The surface of NrdH-redoxin covered by this nanobody consisted mainly of a helix, which presented glutamines and a phenylalanine, and a neighboring loop, which offered another phenylalanine and a stretch of exposed backbone. The protein came from the Parcubacteria group. All structures and binding effects described here were computed, and however reasonable they seem, none was measured.

Target sequence: MEQNKIEQKHKVIVYTTPTCPYCVTLKAFLDEHQIPYEHKDASDPQVQQEMFVKCQCFSVPVIDIDGKIIVGFNRQEICTALDIKE

Starting nanobody sequence: QVQLVESGGGLVQPGGSLRLSCAASGFTFSKTFMSWVRQAPGEGFEWVSSISTDGSTADGDSAKGRFTTSRDDAKNTLYLQMSNLQPEDTGVYYCATMNFGAHGPEFDSWGQGTQVTVSS

A model of the two together, with the target as the first chain:
């Protein structure tokens, strides 16, 4: 008997640049766990202003999970925010 | 072509004040995050402060409470008002365009710098 999964609905926004290695790692992690996300390019000035308001930082990647801002690829914090067991 | 020209440096006694200016051209200044960065003799670069497109600032530990960063988008000019200067503030001060990076701010284009010397 297959159990129907309850779809986890998170609003996920990922801020990256094209050349950032940790940004590639973050996207690969989210894809592996089948987490849908909106991507925003942190080289865009309007995106930079949005990021500065949210995190008071100048770093990529940044991930916004339901309003919780995580700077960098912090696997443990991201898993906790997404309810992912390691 | 991006061009950044710093000015206003000089010799000042401890406790003194200086106002640095950075004239910008070759890019849309009003849509660009800007930074002040400094380098003491024989040392690496130290982030001093950054300013967003709406004029909100973020300051490094060295600048907090003593330095004020501002911008005048009509004149394409970035400013650093420094007060209560101490000998450890001696160095070359650079204006830079700033992007977000994997390890914090990355500085894309730089000026030639202006020397600040604090000596009794």
């Amino acid at each position: 008997m297959e159990q129907n999964k309850i779809e986890q609905k998170h609003k996920v926004i990922v801020y990256t640049t094209p050349t950032c290695p940790y940004c590639v790692t973050l996207k690969a992690f989210l894809d592996e766990h089948q987490i849908p996300y909106e991507h925003k390019d942190a080289s865009d000035p309007q995106v930079q202003q949005e990021m500065f308001v949210k995190c008071q930082c100048f770093s990529v990647p940044v991930i916004d999970i339901d309003g919780k801002i995580i700077v960098g690829f912090n696997r443990q914090e991201i898993c906790t925010a997404l309810d992912i067991k390691e | 072509q991006v061009q950044l020209v710093e000015s206003g440096g000089g010799l000042v006694q401890p406790g003194g004040s200086l106002r640095l200016s950075c004239a910008a051209s070759g890019f849309t200044f009003s849509k660009t995050f800007m930074s002040w960065v400094r380098q003491a003799p024989g040392e690496g670069f130290e982030w001093v402060s950054s300013i967003s497109t709406d004029g909100s600032t973020a300051d490094g530990d060295s600048a907090k409470g003593r330095f004020t960063t501002s911008r005048d988008d009509a004149k394409n000019t970035l400013y650093l008002q420094m007060s209560n200067l101490q000998p450890e503030d001696t160095g070359v001060y650079y204006c830079a365009t700033m992007n977000f990076g994997a390890h914090g701010p990355e500085f894309d284009s730089w000026g030639q710098g202006t020397q600040v010397t604090v000596s009794s």

Residues were numbered sequentially along each chain, without an antibody numbering scheme. In the starting model, the target's loop residue Phe58 was surrounded by binder Phe33, Trp47, Ser50, Ala58, Met98, Phe100 and Pro105. The binder's CDR2 lay against Gln49 and Phe52 of the target helix, while CDR3 ran along the target loop and formed backbone hydrogen bonds with it. Each mutant was built on and compared with the best design so far, called the template.

S56L, in CDR2, was predicted to be beneficial. The binder's serine had only grazed target Phe52, whereas leucine packed against it, and covering an aromatic ring with a larger nonpolar side chain was the likely source of the gain. Nearby, binder Asp54 exchanged its hydrogen bond to target Gln49 for one involving the backbone. Leu56 was carried forward.

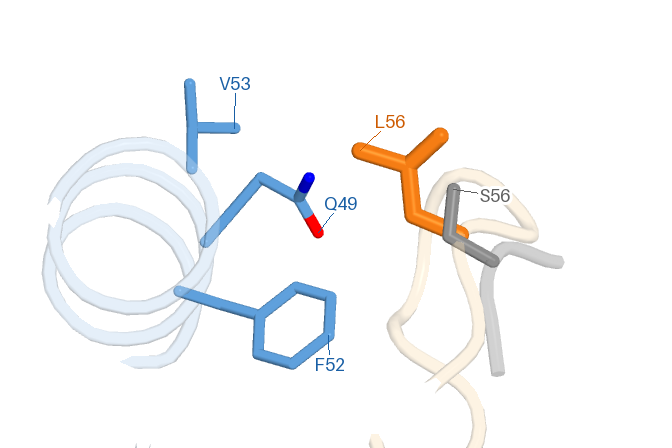
S56L beside target Gln49, Phe52 and Val53, with the old side chain in gray, the new one in orange and target residues in blue. Each close-up shows one of several predicted models, with close polar atoms joined by dashes; the text follows the consensus of the predictions, so the two can differ.

S52N, also in CDR2, was strongly disfavored by the calculation. In the template, binder Ser52 formed a hydrogen bond to target Gln49. Asparagine can form such bonds too, but it is longer and may not have fitted so close to the helix. The mutant could not be placed reliably on the target, so its contacts were unknown.

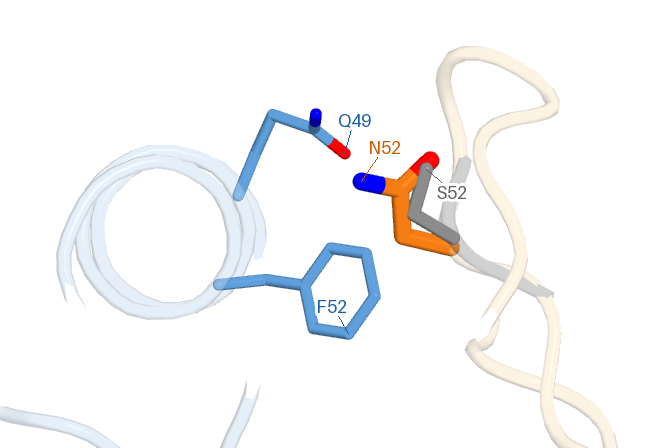
S52N laid onto the template's pose, with target Gln49 and Phe52.

G104R, in CDR3, gave a large predicted loss. Binder Gly104 had made a backbone hydrogen bond to target Ser59, and no dependable binding mode emerged with arginine in its place. A long, charged side chain may have prevented the two loops from lying so close together.

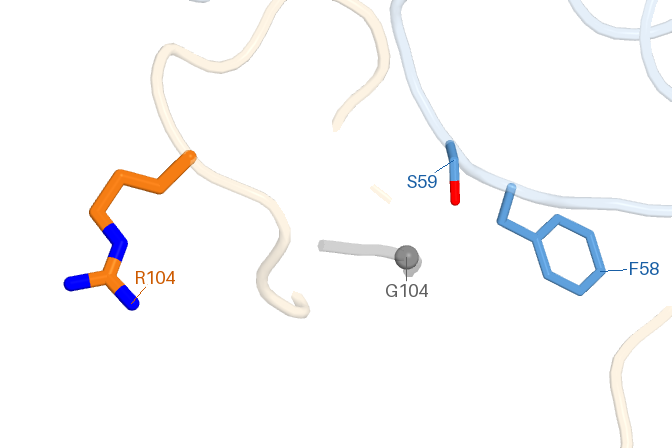
G104R superimposed on the template's pose, near target Phe58 and Ser59.

F33T, in CDR1, was predicted to be highly deleterious. The binder's phenylalanine had bridged the two parts of the site, packing against target Gln48, Gln49 and Phe52 on the helix and Phe58 on the loop. The mutant's position on the target was uncertain. A small, polar threonine probably could not fill the space that the ring had occupied.

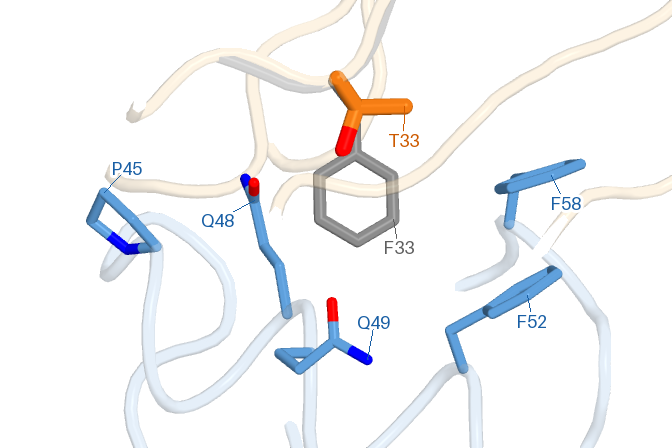
F33T laid onto the template's pose, among target Pro45, Gln48, Gln49, Phe52 and Phe58.

T53L, in CDR2, was favored by the calculation. The binder gave up the threonine's side-chain hydrogen bond to target Gln49 but kept the backbone one, and the leucine packed against target Pro45 and Gln49. Its neighbors also adjusted around that glutamine: binder Ser52 lost its hydrogen bond, and Asp54 traded its packing and backbone bond for a hydrogen bond like its original one. The added nonpolar contact apparently outweighed what was lost, and Leu53 joined Leu56 in the template.

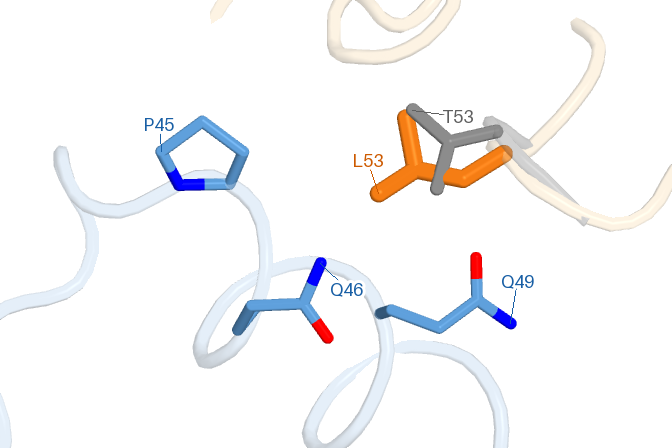
T53L with target Pro45, Gln46 and Gln49.

P105I, in CDR3, was predicted to be neutral. Isoleucine rested against target Phe58 as proline had, suggesting that either nonpolar side chain could serve there. The hydrogen bond from binder Asn99 to target Gln48 disappeared with no evident net cost. The template kept its proline.

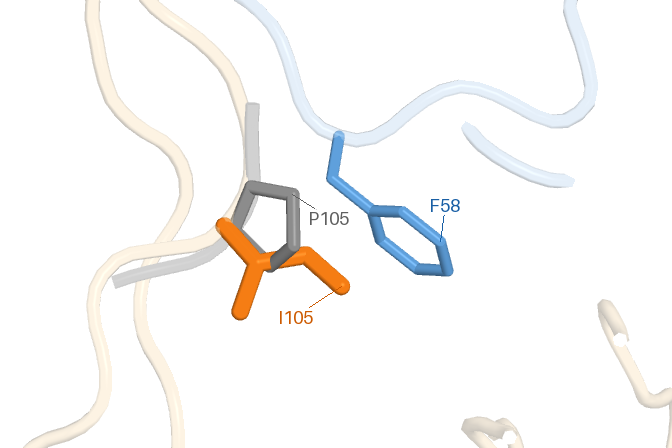
P105I next to target Phe58.

G104V was predicted to be very harmful. In this template, binder Gly104 made only light contact with target Phe58 and Ser59, yet valine left the complex without a trustworthy arrangement. Since valine is uncharged, the earlier arginine result was unlikely to reflect charge alone. Limited room, or a backbone shape that glycine adopts most easily, would fit both.

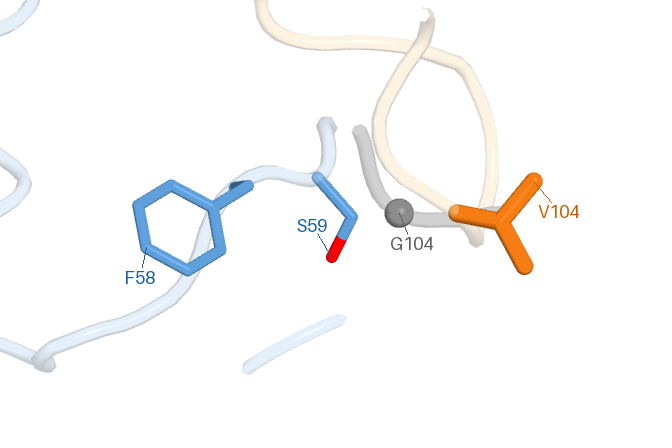
G104V with target Phe58 and Ser59.

A102D, in CDR3, brought neither a predicted gain nor a loss. The binder's alanine had just brushed target Val60, and aspartate was similarly loose against target Cys20, Pro21 and Val60. The position seemed to lie at the rim of the interface, where a charge could remain in water. The mutation was not retained.

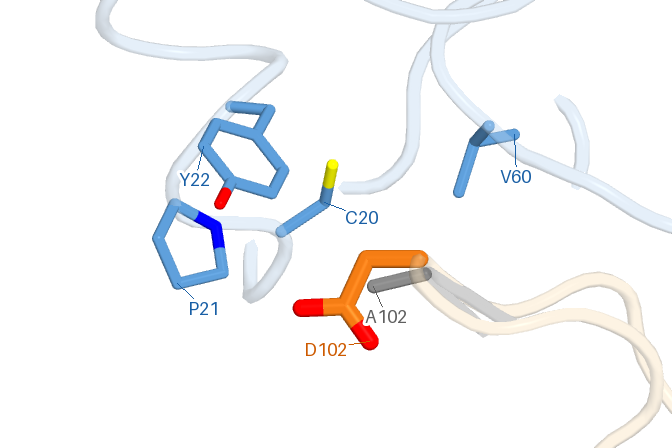
A102D near target Cys20, Pro21, Tyr22 and Val60.

A102F was disfavored by the calculation. In place of alanine's faint contact with target Val60, the phenylalanine packed against target Tyr22. Such an aromatic pairing would ordinarily look attractive, so the contacts did not explain the result. The ring's bulk may have carried a cost for the binder loop that the smaller aspartate avoided.

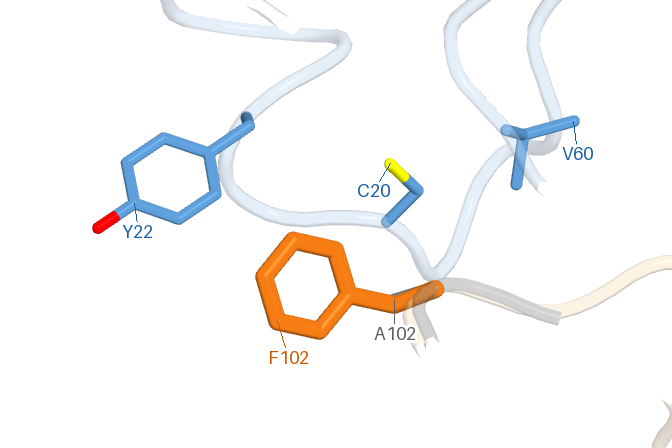
A102F with target Cys20, Tyr22 and Val60.

S52Y produced a large predicted loss. By this stage binder Ser52 lay against target Phe52 and no longer bonded to Gln49, and the tyrosine mutant yielded no reliable complex. Together with the asparagine result, this suggested that the serine's small size mattered more than any particular hydrogen bond.

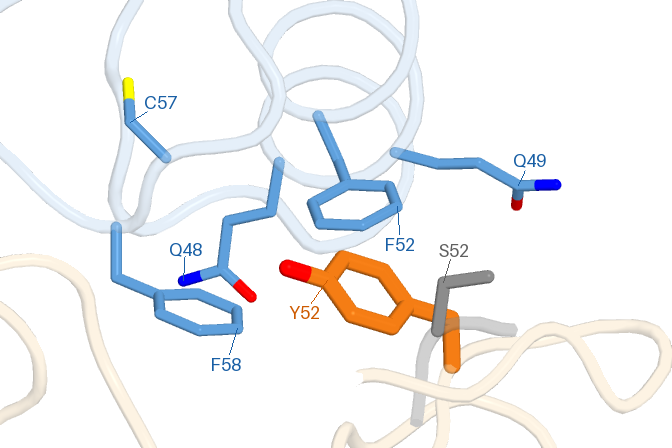
S52Y among target Gln48, Gln49, Phe52, Cys57 and Phe58.

G104R, now made on the template containing Leu53, was again predicted to be highly deleterious. This time the model could be interpreted: arginine only skimmed target Phe58 and Ser59, as glycine had. Elsewhere, binder Phe100 gained packing against target Cys57, and binder His103 against target Tyr22. These additions did not account for the loss, although they hinted that CDR3 had shifted to accommodate the side chain.

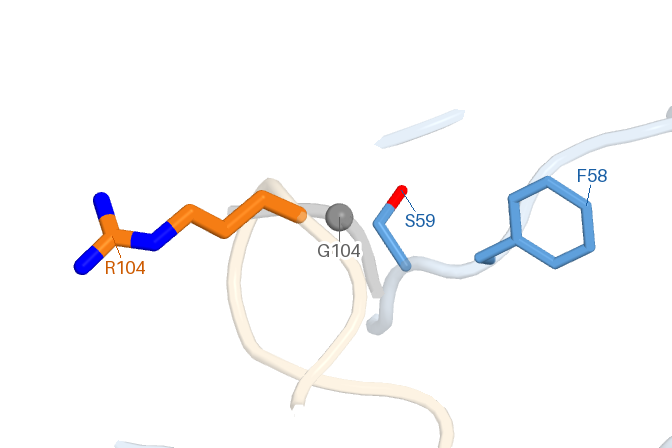
G104R beside target Phe58 and Ser59.

K31N, in CDR1, was predicted to be helpful. Asparagine preserved the lysine's packing against target Pro45 and added a hydrogen bond to target Gln46. A short amide is a natural partner for glutamine, since each can donate and accept hydrogen bonds, and this pairing plausibly explained the gain. Binder Asn99 lost its bond to target Gln48 in the same model. Asn31 entered the template alongside the two leucines.

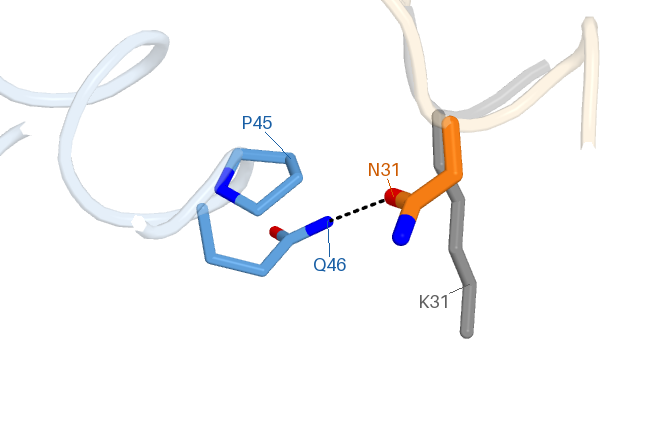
K31N with target Pro45 and Gln46.

A102S was predicted to be harmless, though it offered no advantage. Where the binder's alanine had lightly touched target Val60, serine made marginal contact with target Cys20, Pro21 and Val60. Like aspartate, it appeared to be a small polar group with little to engage at the rim. Alanine stayed in the template.

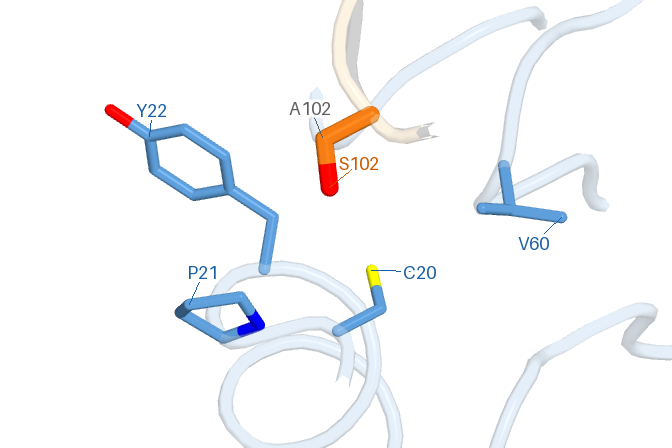
A102S near target Cys20, Pro21, Tyr22 and Val60.

S50D, in CDR2, was heavily disfavored by the calculation. Binder Ser50 had formed part of the pocket around target Phe58, and with aspartate no convincing placement was found. A carboxylate is costly to remove from water, and a phenyl ring would probably have offered it little in return.

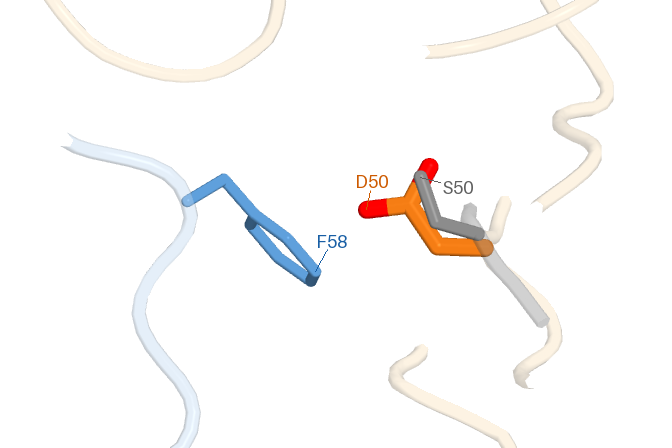
S50D next to target Phe58.

G101I, in CDR3, led to a large predicted loss. The backbone of binder Gly101 had been hydrogen-bonded to the backbone of target Phe58 and Val60, an arrangement that brings the chains very close. The mutant's binding mode was unresolved, but a branched side chain may have obstructed that approach or distorted the loop.

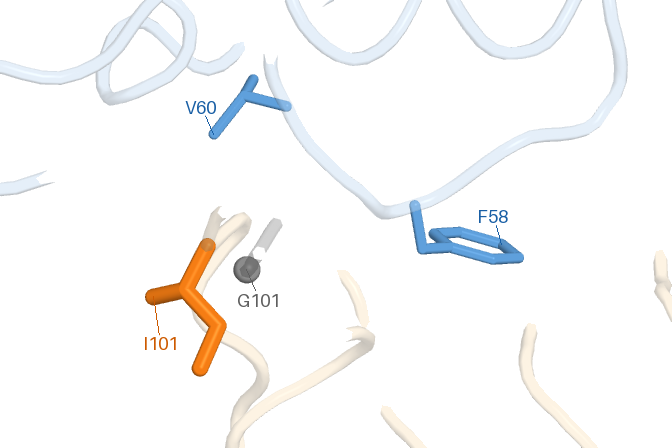
G101I with target Phe58 and Val60.

G101E was predicted to be very harmful as well. Glutamate retained the glycine's backbone hydrogen bonds to target Phe58 and Val60, so the contacts gave no direct explanation. The side chain gained no interaction of its own, and the pairing may have survived only at the price of strain or crowding.

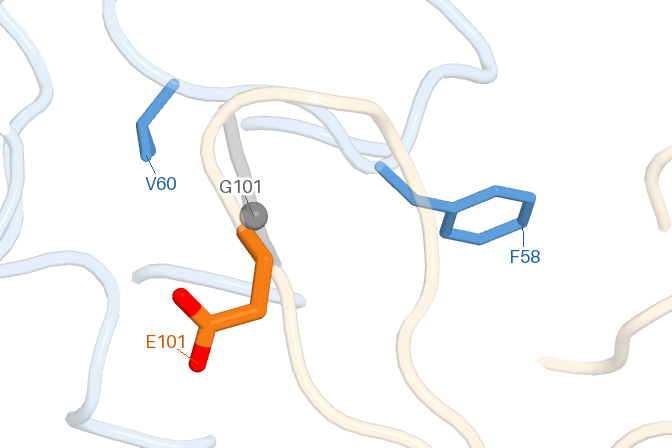
G101E beside target Phe58 and Val60.

G101W was strongly disfavored by the calculation. The backbone bonds to target Phe58 and Val60 again persisted, and tryptophan added packing against target Thr19 and Cys20. With branched, acidic and aromatic replacements all faring badly, the simplest inference was that the position depended on glycine's small size or backbone freedom, for which extra packing could not compensate.

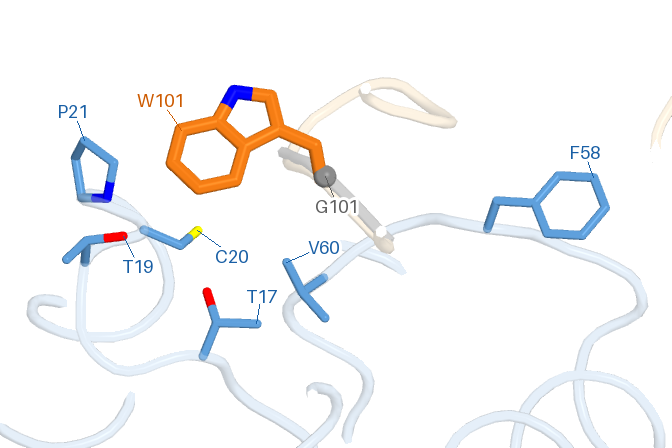
G101W among target Thr17, Thr19, Cys20, Pro21, Phe58 and Val60.

The best design overall was K31N+T53L+S56L. It represented a large predicted gain over the starting nanobody, and its interface was modelled with confidence.

Final nanobody sequence: QVQLVESGGGLVQPGGSLRLSCAASGFTFSNTFMSWVRQAPGEGFEWVSSISLDGLTADGDSAKGRFTTSRDDAKNTLYLQMSNLQPEDTGVYYCATMNFGAHGPEFDSWGQGTQVTVSS

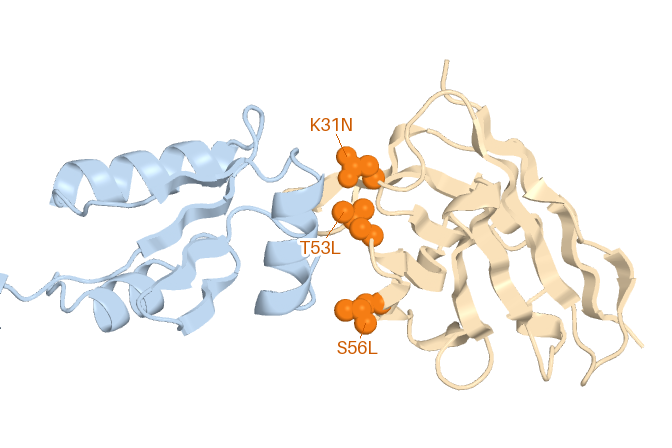
The whole final complex, with the target in pale blue, the binder in pale orange and the side chains of K31N+T53L+S56L as orange spheres.

Taken together, the predictions favored a binder that enclosed target Phe58 in an uncharged, largely nonpolar pocket and paired its own backbone with the target loop. Binder Phe33 appeared central, its broad ring spanning helix and loop, while Trp47, Ala58, Met98 and Phe100 contributed packing but were never varied. Small serines suited binder positions 50 and 52, glycine was preferred to every replacement tried at 101 and 104, and position 105 accepted either proline or isoleucine. The predicted gains all lay along the target helix: leucine at binder position 56 against target Phe52, leucine at 53 against target Pro45 and Gln49, and a short amide at 31 bonding to target Gln46.

The calculations argued against shrinking binder Phe33 to a small polar residue, putting an acid at position 50, enlarging Ser52, or adding side chains at Gly101 and Gly104, even where new contacts appeared. Binder position 102 tolerated alanine, serine or aspartate but disfavored a bulky phenylalanine. The preferred design left the close-fitting center as it was and added nonpolar cover and a matching hydrogen bond along the helix.